The target is the exodeoxyribonuclease 7 small subunit from Actinomycetes.

Target sequence: MANETTSTPSETPDLSHLGYEQARDELMDVVRRLETGGLTLEESLAAWERGEALAKHCQAKLDGARARLDAAIGAGNGSGNGNSNGDEG

Starting nanobody, numbered sequentially: EVQLVESGGGLVQAGGSLRLSCAASGSIYGPIAERWYRQAPGKQRELVASILFGIVTDYVDSVKGRFTISRDNAENTLYLQMNSLKPEDTAVYYCWDMFILGGLGDYWGQGTQVTVSS

Predicted structure:
Amino acid sequence: MANETTSTPSETPDLSHLGYEQARDELMDVVRRLETGGLTLEESLAAWERGEALAKHCQAKLDGARARLDAAIGAGNGSGNGNSNGDEG
Amino acid sequence: EVQLVESGGGLVQAGGSLRLSCAASGSIYGPIAERWYRQAPGKQRELVASILFGIVTDYVDSVKGRFTISRDNAENTLYLQMNSLKPEDTAVYYCWDMFILGGLGDYWGQGTQVTVSS
Repeated sequence: MANETTSTPSETPDLSHLGYEQARDELMDVVRRLETGGLTLEESLAAWERGEALAKHCQAKLDGARARLDAAIGAGNGSGNGNSNGDEG
Repeated sequence: EVQLVESGGGLVQAGGSLRLSCAASGSIYGPIAERWYRQAPGKQRELVASILFGIVTDYVDSVKGRFTISRDNAENTLYLQMNSLKPEDTAVYYCWDMFILGGLGDYWGQGTQVTVSS
């Protein structure tokens, strides 16, 4: 019923324009803030939430790049093998 | 309360491979940052590899292409796959981990010896 995870587009629009390296650099800054200490619990949780979102964004960029590579290889080889010979890995 | 237990070290010939493991003996709800460091006798401890939120990795130049840091969330275990080992990789390797655990904390393992012979 109300089980759609609609948070993805509405909660990450401020990340949608970041490239992989930009998101990674911001993620490193978030981690540095957490490692340095001195944050309240609430500030730490907020920083953690931002870091998790940035990391997921980085993963999405990597997954997208992998999908483009797979498509290019498959198109170049005519799928070459419908088998596990593909890019299961 | 969380303890990190490293394993997988040992003696290996140059060109060989080892996989180090760092298992947490406690609850882990999501690592923030995890790192492998190493310390050769008489030298300062140095960063080798890091992984952020189990996803974003980075490496010191001397190990790029040879070492791979990774994490298995189901086993709460951090790994360092070390290939093409050289005598200069000889050191005690330490894992370091930072988790959300009752107000954030970071932990060090006790170290595991890696010795690469020619």

All structures and effects on binding here are computed predictions, not measurements.

## Variant 1

We begin with Y29S+I32V+V56I. In the binder's CDR1, Tyr29 has no stable contact and Ile32 meets target Leu34 and Trp48. In CDR2, Val56 meets target Arg24, Leu27 and Cys58.

Carrying these mutations, the binder forms a stronger predicted interaction than the starting design and becomes the running best. Ser29 stays free, Val32 meets target Val31 and Leu34, and Ile56 trades target Arg24 for Ala55 and Gln59. The longer isoleucine may fill this helical surface better, although no mutation is isolated.

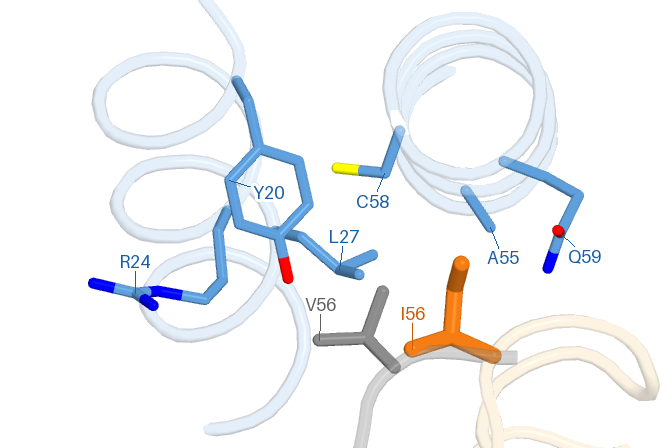
V56I near target Leu27, Ala55, Cys58 and Gln59, with the old side chain gray, the new one orange and target residues blue. The close-ups each come from a single predicted structure, whose polar contacts are dashed; the text follows the consensus of the predictions, so the two can differ.

## Variant 2

Next comes G30H+R35T+L52E. The backbone of binder Gly30 hydrogen-bonds to target Trp48, Arg35 grazes target Glu35, and Leu52 in CDR2 rests against target Leu27, Met28 and Val31.

These mutations render the modelled binder far less sticky, and it cannot be placed reliably. One plausible cost is putting charged glutamate against a hydrophobic patch.

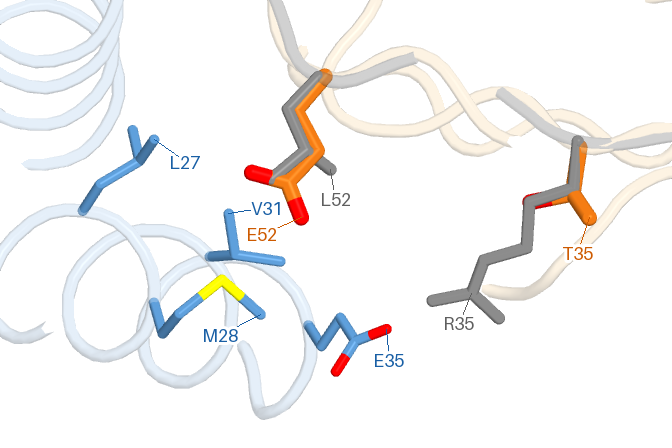
L52E and R35T overlaid on the earlier design's pose, near target Leu27, Met28, Val31 and Glu35.

## Variant 3

In I55L+M98L+G102N, binder Ile55 starts against target Ala55, Lys56 and Gln59. In CDR3, Met98 touches target Glu35, while Gly102 has no lasting partner.

This variant is predicted to bind more strongly than the running best, and replaces it. Leu55 keeps target Ala55 and Lys56, Leu98 adds target Leu34, and Asn102 stays free. Binder Trp96 regains a contact with target Glu35 that variant 1 had lost. Better hydrophobic packing by CDR3 may contribute.

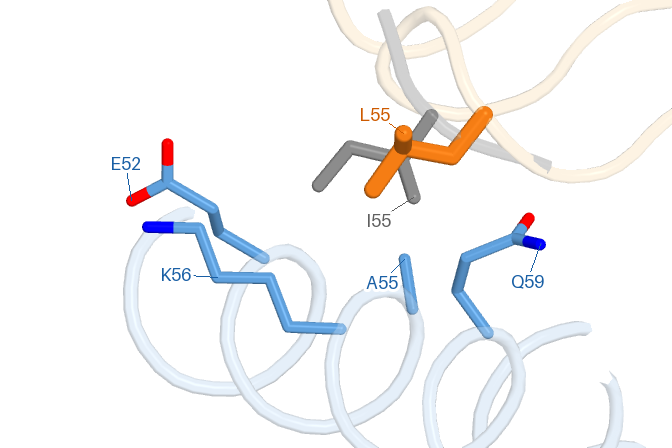
I55L beside target Ala55, Lys56 and Gln59.

## Variant 4

V32M+F53L+I56V alters binder Val32, which touches target Val31 and Leu34, and reverses the earlier Ile56 mutation. It also replaces CDR2's Phe53, which nestles among target Leu27, Trp48, Gly51, Glu52 and Ala55.

The variant is predicted to lose much affinity, and no dependable pose emerges. Target Gly51 has no side chain, so it probably leaves a hollow that a flat ring fills better than leucine does.

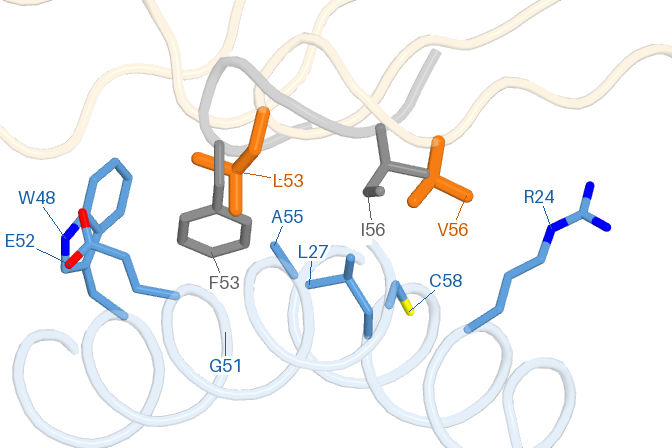
F53L and I56V among target Leu27, Trp48, Gly51, Ala55 and Cys58.

## Variant 5

A33Y+R35K changes two CDR1 residues: Ala33, which brushes target Val31, and Arg35, which now forms a salt bridge with target Glu35.

With this pair, the computed interaction is far weaker than that of the running best. Tyr33 reaches target Val31 and Glu35, but Lys35 only skims Glu35, and binder Trp96 loses it. The bulky tyrosine may crowd the site, or lysine may bridge less dependably than arginine.

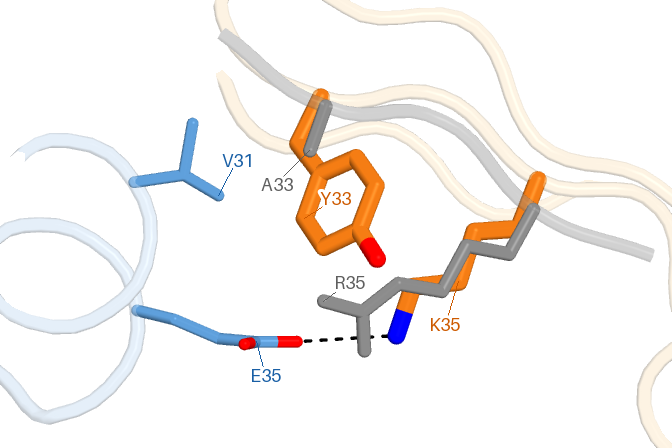
A33Y and R35K beside target Val31 and Glu35.

## Variant 6

L55G+L104S shrinks two binder leucines. Leu55 lies against target Ala55 and Lys56, and Leu104 in CDR3 brushes target Ser44.

The mutations leave the binder much less sticky in the prediction. Gly55 only grazes target Gln59, Ser104 has no steady partner, and binder Ile56 loses Gln59. Glycine removes hydrophobic surface and may also loosen CDR2.

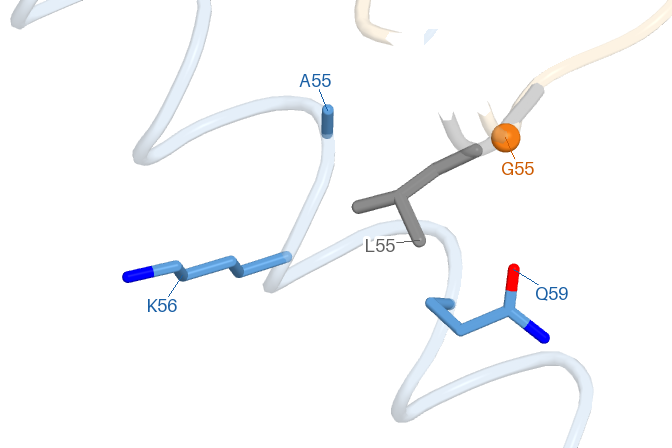
L55G near target Ala55, Lys56 and Gln59.

## Variant 7

F53M+L104F replaces the binder's ring beside target Trp48 and Gly51, along with the leucine that skirts target Ser44.

We expect far weaker binding than the running best. Met53 touches the same residues as phenylalanine, Phe104 remains marginal, and binder Ile56 loses target Gln59. These contacts hardly explain so large a drop, though a flexible chain may fit less snugly than a rigid ring.

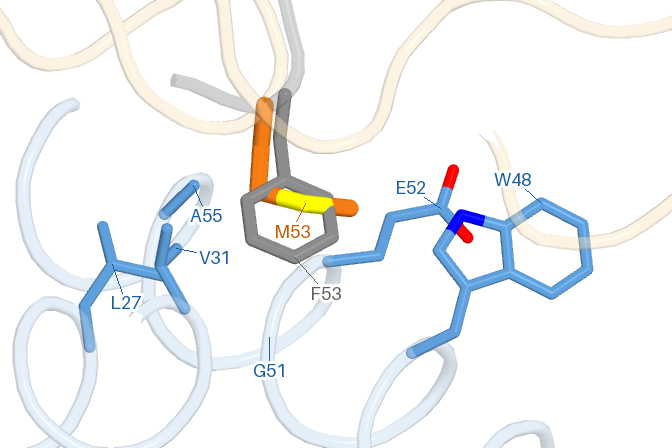
F53M among target Leu27, Trp48, Gly51, Glu52 and Ala55.

## Variant 8

R35N+F53L changes binder Arg35, the salt-bridge partner of target Glu35, and Phe53, the ring over target Gly51.

Predicted affinity falls sharply, and the binder's placement becomes uncertain. Asparagine is short and neutral, and leucine is not aromatic, so both interactions may suffer.

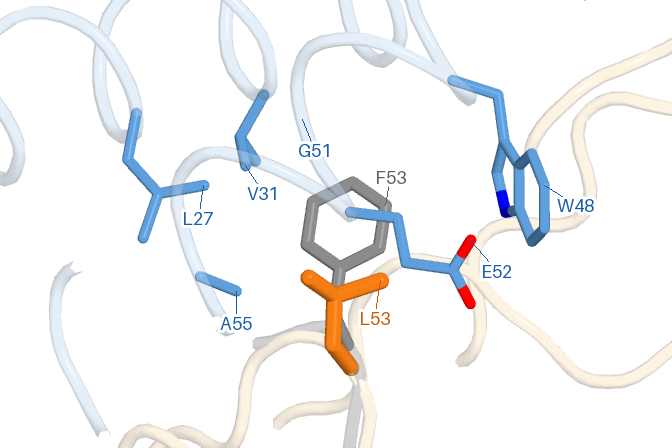
F53L overlaid on the earlier design's pose, among target Leu27, Trp48, Gly51 and Ala55.

## Variant 9

P31W+A33W puts two tryptophans into CDR1. Binder Pro31 hydrogen-bonds through its backbone to target Trp48, and Ala33 lightly touches target Val31.

Carrying both, the binder has a far weaker modelled interaction and no trustworthy pose. As with tyrosine earlier, position 33 may lack room for a large ring, though Trp31 could also be responsible.

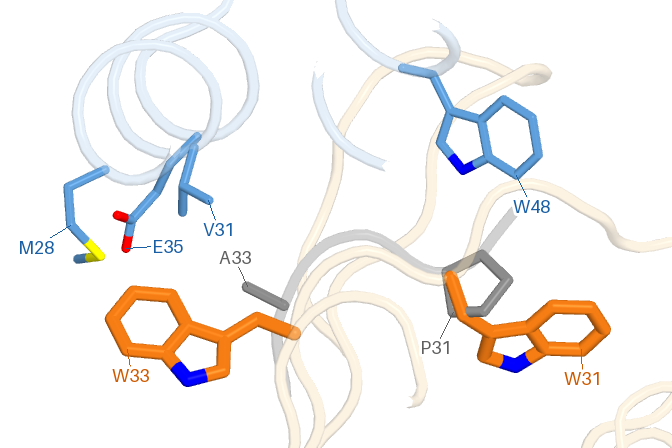
P31W and A33W near target Met28, Val31, Glu35 and Trp48.

## Variant 10

In G30D+R35P+L55R, binder Gly30 initially grazes target Trp48, Arg35 pairs with target Glu35, and Leu55 meets target Ala55 and Lys56.

This combination makes the binder far less sticky in the model, which settles on no clear arrangement. Proline cannot form the salt bridge and may distort the binder's backbone, while Arg55 would bring positive charge close to target Lys56.

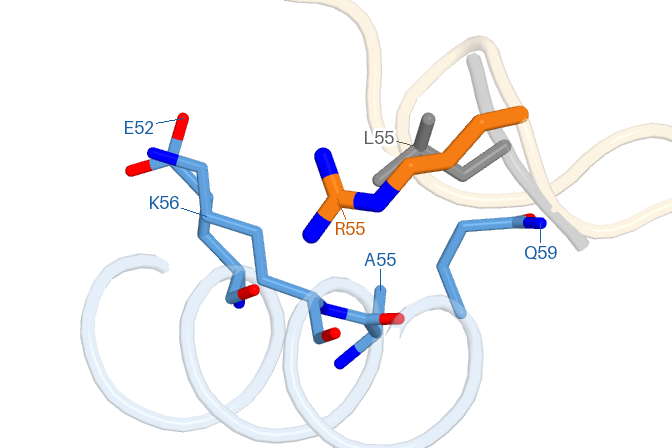
L55R overlaid on the earlier design's pose, near target Glu52, Ala55, Lys56 and Gln59.

## Variant 11

L55G+L104V returns to binder Leu55, against target Ala55 and Lys56, and Leu104, at the fringe by target Ser44.

The variant is expected to bind much more weakly than the running best. Gly55 again only skims target Gln59, and Val104 brushes target Leu34. New contacts from binder Thr57 to target Arg24 and binder Asp58 to target Met28 do not compensate. Sharing L55G with variant 6 suggests that the missing side chain is the main cost.

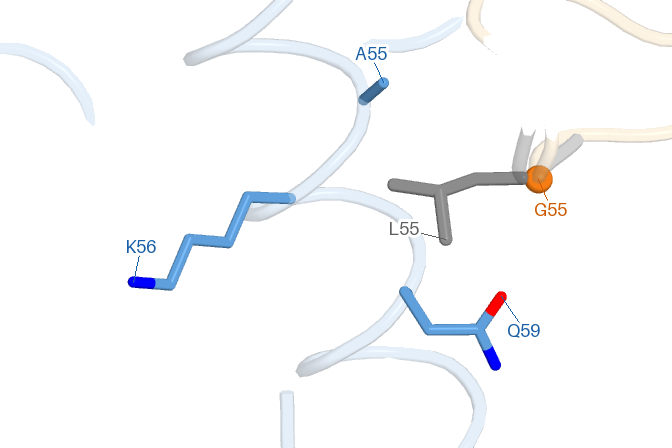
L55G beside target Ala55, Lys56 and Gln59.

## Variant 12

G30D+R35K+F53W alters binder Gly30 near target Trp48, Arg35 opposite target Glu35, and Phe53 over target Gly51.

A large loss of affinity is predicted. Asp30 has no stable contact, Lys35 keeps the salt bridge, and Trp53 adds target Val31. However, binder Val32 loses target Val31 and Leu34, and Leu55 trades target Lys56 for Gln59. The larger ring may push neighboring binder residues out of position.

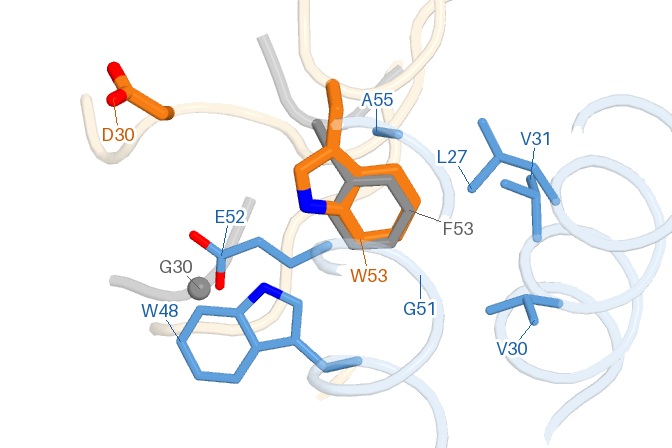
F53W and G30D near target Leu27, Val31, Trp48, Gly51 and Ala55.

## Variant 13

G30K+L55Y+I56V changes binder Gly30, which brushes target Trp48, and the CDR2 pair Leu55 and Ile56, which together cover target Leu27, Ala55, Lys56, Cys58 and Gln59.

The computed interaction is much weaker than that of the running best. Yet Lys30 lies against target Trp48, Tyr55 adds target Gln59, and Val56 trades Gln59 for target Arg24. The contacts do not account for the loss.

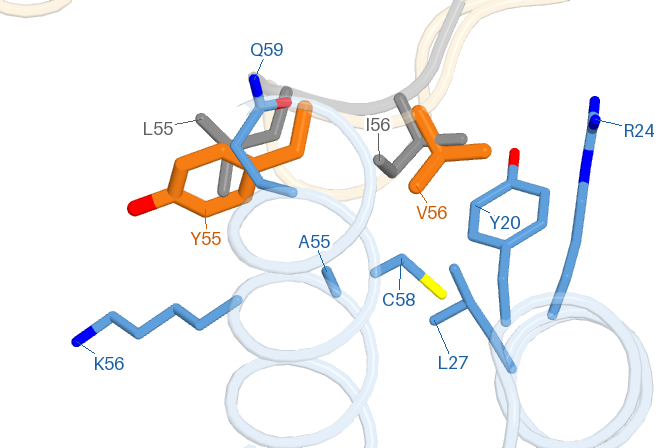
I56V and L55Y near target Arg24, Leu27, Ala55, Lys56, Cys58 and Gln59.

## Variant 14

F53N+I100T+L104A replaces binder Phe53 and CDR3's Ile100, both in contact with target Trp48, plus Leu104 near target Ser44.

These mutations render the binder far less sticky by prediction, with no reliable docking position. Smaller polar side chains probably cover the hydrophobic surface around target Trp48 poorly.

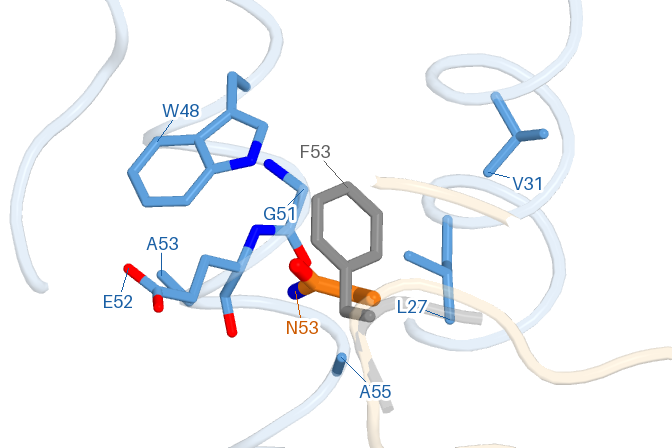
F53N overlaid on the earlier design's pose, among target Leu27, Trp48, Gly51 and Ala55.

## Variant 15

F53M+D58E pairs a change to the binder's ring over target Gly51 with one at CDR2's Asp58, which has no persistent contact.

This variant is expected to bind more weakly than the running best. Met53 keeps the ring's partners, and binder Ile56 again loses target Gln59. Glu58 forms a salt bridge with target Arg24 and touches target Met28. The drop is smaller than in variant 7, perhaps because of this bridge or because binder Leu104 is retained.

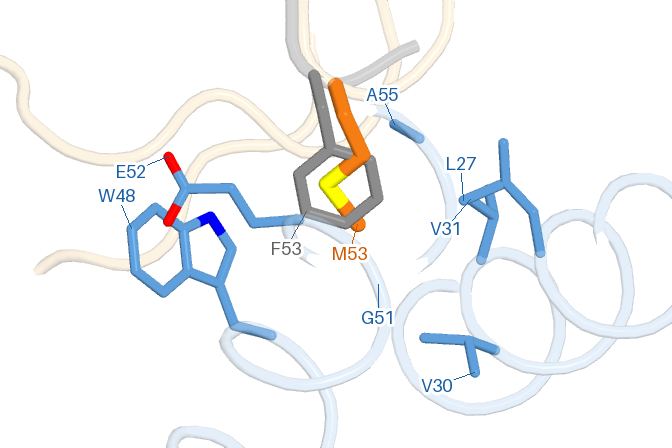
F53M among target Leu27, Val31, Trp48, Gly51 and Ala55.

## Variant 16

V32T+L104A changes binder Val32, against target Val31 and Leu34, and trims Leu104 beside target Ser44.

The variant is predicted to keep roughly the affinity of the running best, which stays in place. Thr32 instead touches and hydrogen-bonds to target Trp48, Ala104 is free, and binder Ile100 picks up target Leu34. Threonine resembles valine in shape, and its new bond may offset lost packing. Binder Leu104 appears dispensable.

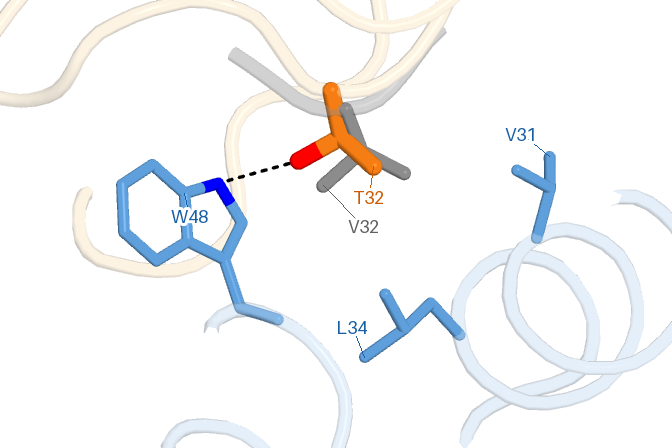
V32T near target Val31, Leu34 and Trp48.

## Variant 17

G30S+I56A+D58N alters binder Gly30 near target Trp48, the unengaged Asp58, and Ile56, which spans target Leu27, Ala55, Cys58 and Gln59.

With these mutations, the predicted interaction is far weaker and the pose is unresolved. Alanine is probably too short to span that surface, although losing the flexibility of binder Gly30 could also matter.

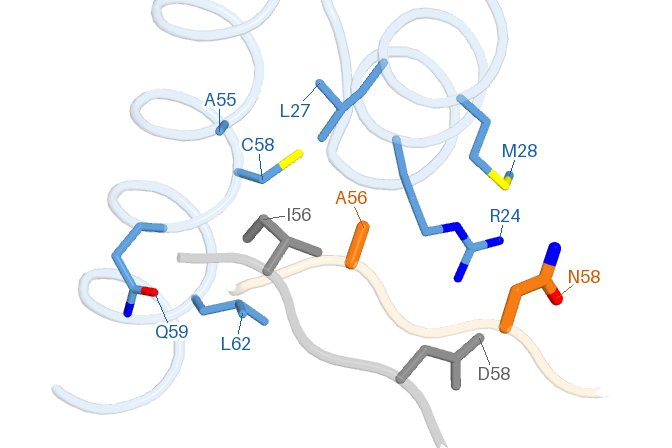
I56A and D58N near target Arg24, Leu27, Met28, Ala55, Cys58 and Gln59.

## Variant 18

P31L+D106K replaces binder Pro31, whose backbone bonds to target Trp48, and CDR3's Asp106, which has no steady partner.

The pair makes the modelled binder stickier, and it becomes the running best. Leu31 preserves the backbone bond, while Lys106 lies against target Glu35 and hydrogen-bonds to its backbone. Replacing a negative charge with a positive one near this acidic residue plausibly helps, though neither mutation is tested alone.

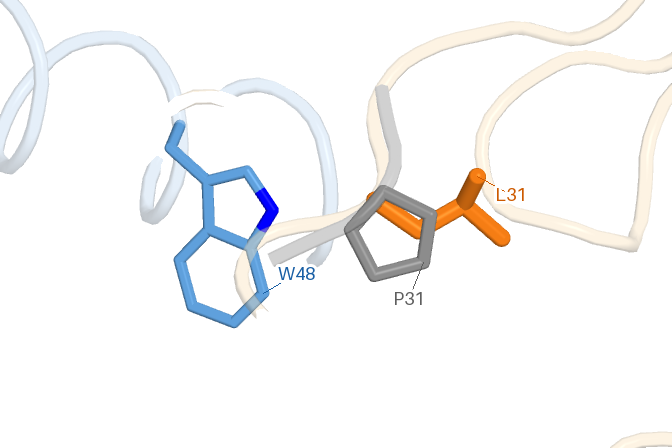
P31L beside target Trp48.

## The resulting design

Variant 18 is the best overall, with a confidently modelled interface and far stronger predicted binding than the start. It carries Y29S+P31L+I32V+I55L+V56I+M98L+G102N+D106K.

Final sequence: EVQLVESGGGLVQAGGSLRLSCAASGSISGLVAERWYRQAPGKQRELVASILFGLITDYVDSVKGRFTISRDNAENTLYLQMNSLKPEDTAVYYCWDLFILNGLGKYWGQGTQVTVSS

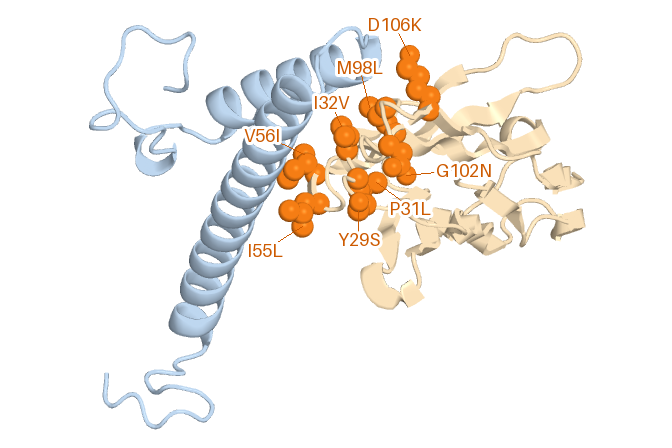
The final complex, with the target pale blue, the binder pale orange and side chains differing from the start as orange spheres.

## What this target wants

The predictions favor a close hydrophobic fit against the target's helices, centered on CDR2. Binder Phe53 sits over target Gly51 beside Trp48, and every variant replacing it fares worse, though always alongside other mutations. Around it, medium-sized aliphatic side chains are favored: Leu52 against target Leu27 and Val31, Leu55 against target Ala55 and Lys56, and Ile56 against target Leu27 and Cys58.

Binder Leu98 and Ile100 extend this cover to target Leu34, Leu45 and Trp48. Position 32 suits valine or threonine, and position 31 supplies a backbone hydrogen bond to target Trp48. At target Glu35, the favored partners are the binder's positively charged Arg35 and Lys106, with Trp96 alongside.

The predictions argue against charge at binder positions 52 and 55, glycine or alanine at 55 and 56, large rings at 33, and replacing Gly30 or Arg35. These warnings all rest on combined mutations. Extra contacts alone do not ensure better predicted binding, so they are best added with the hydrophobic fit intact.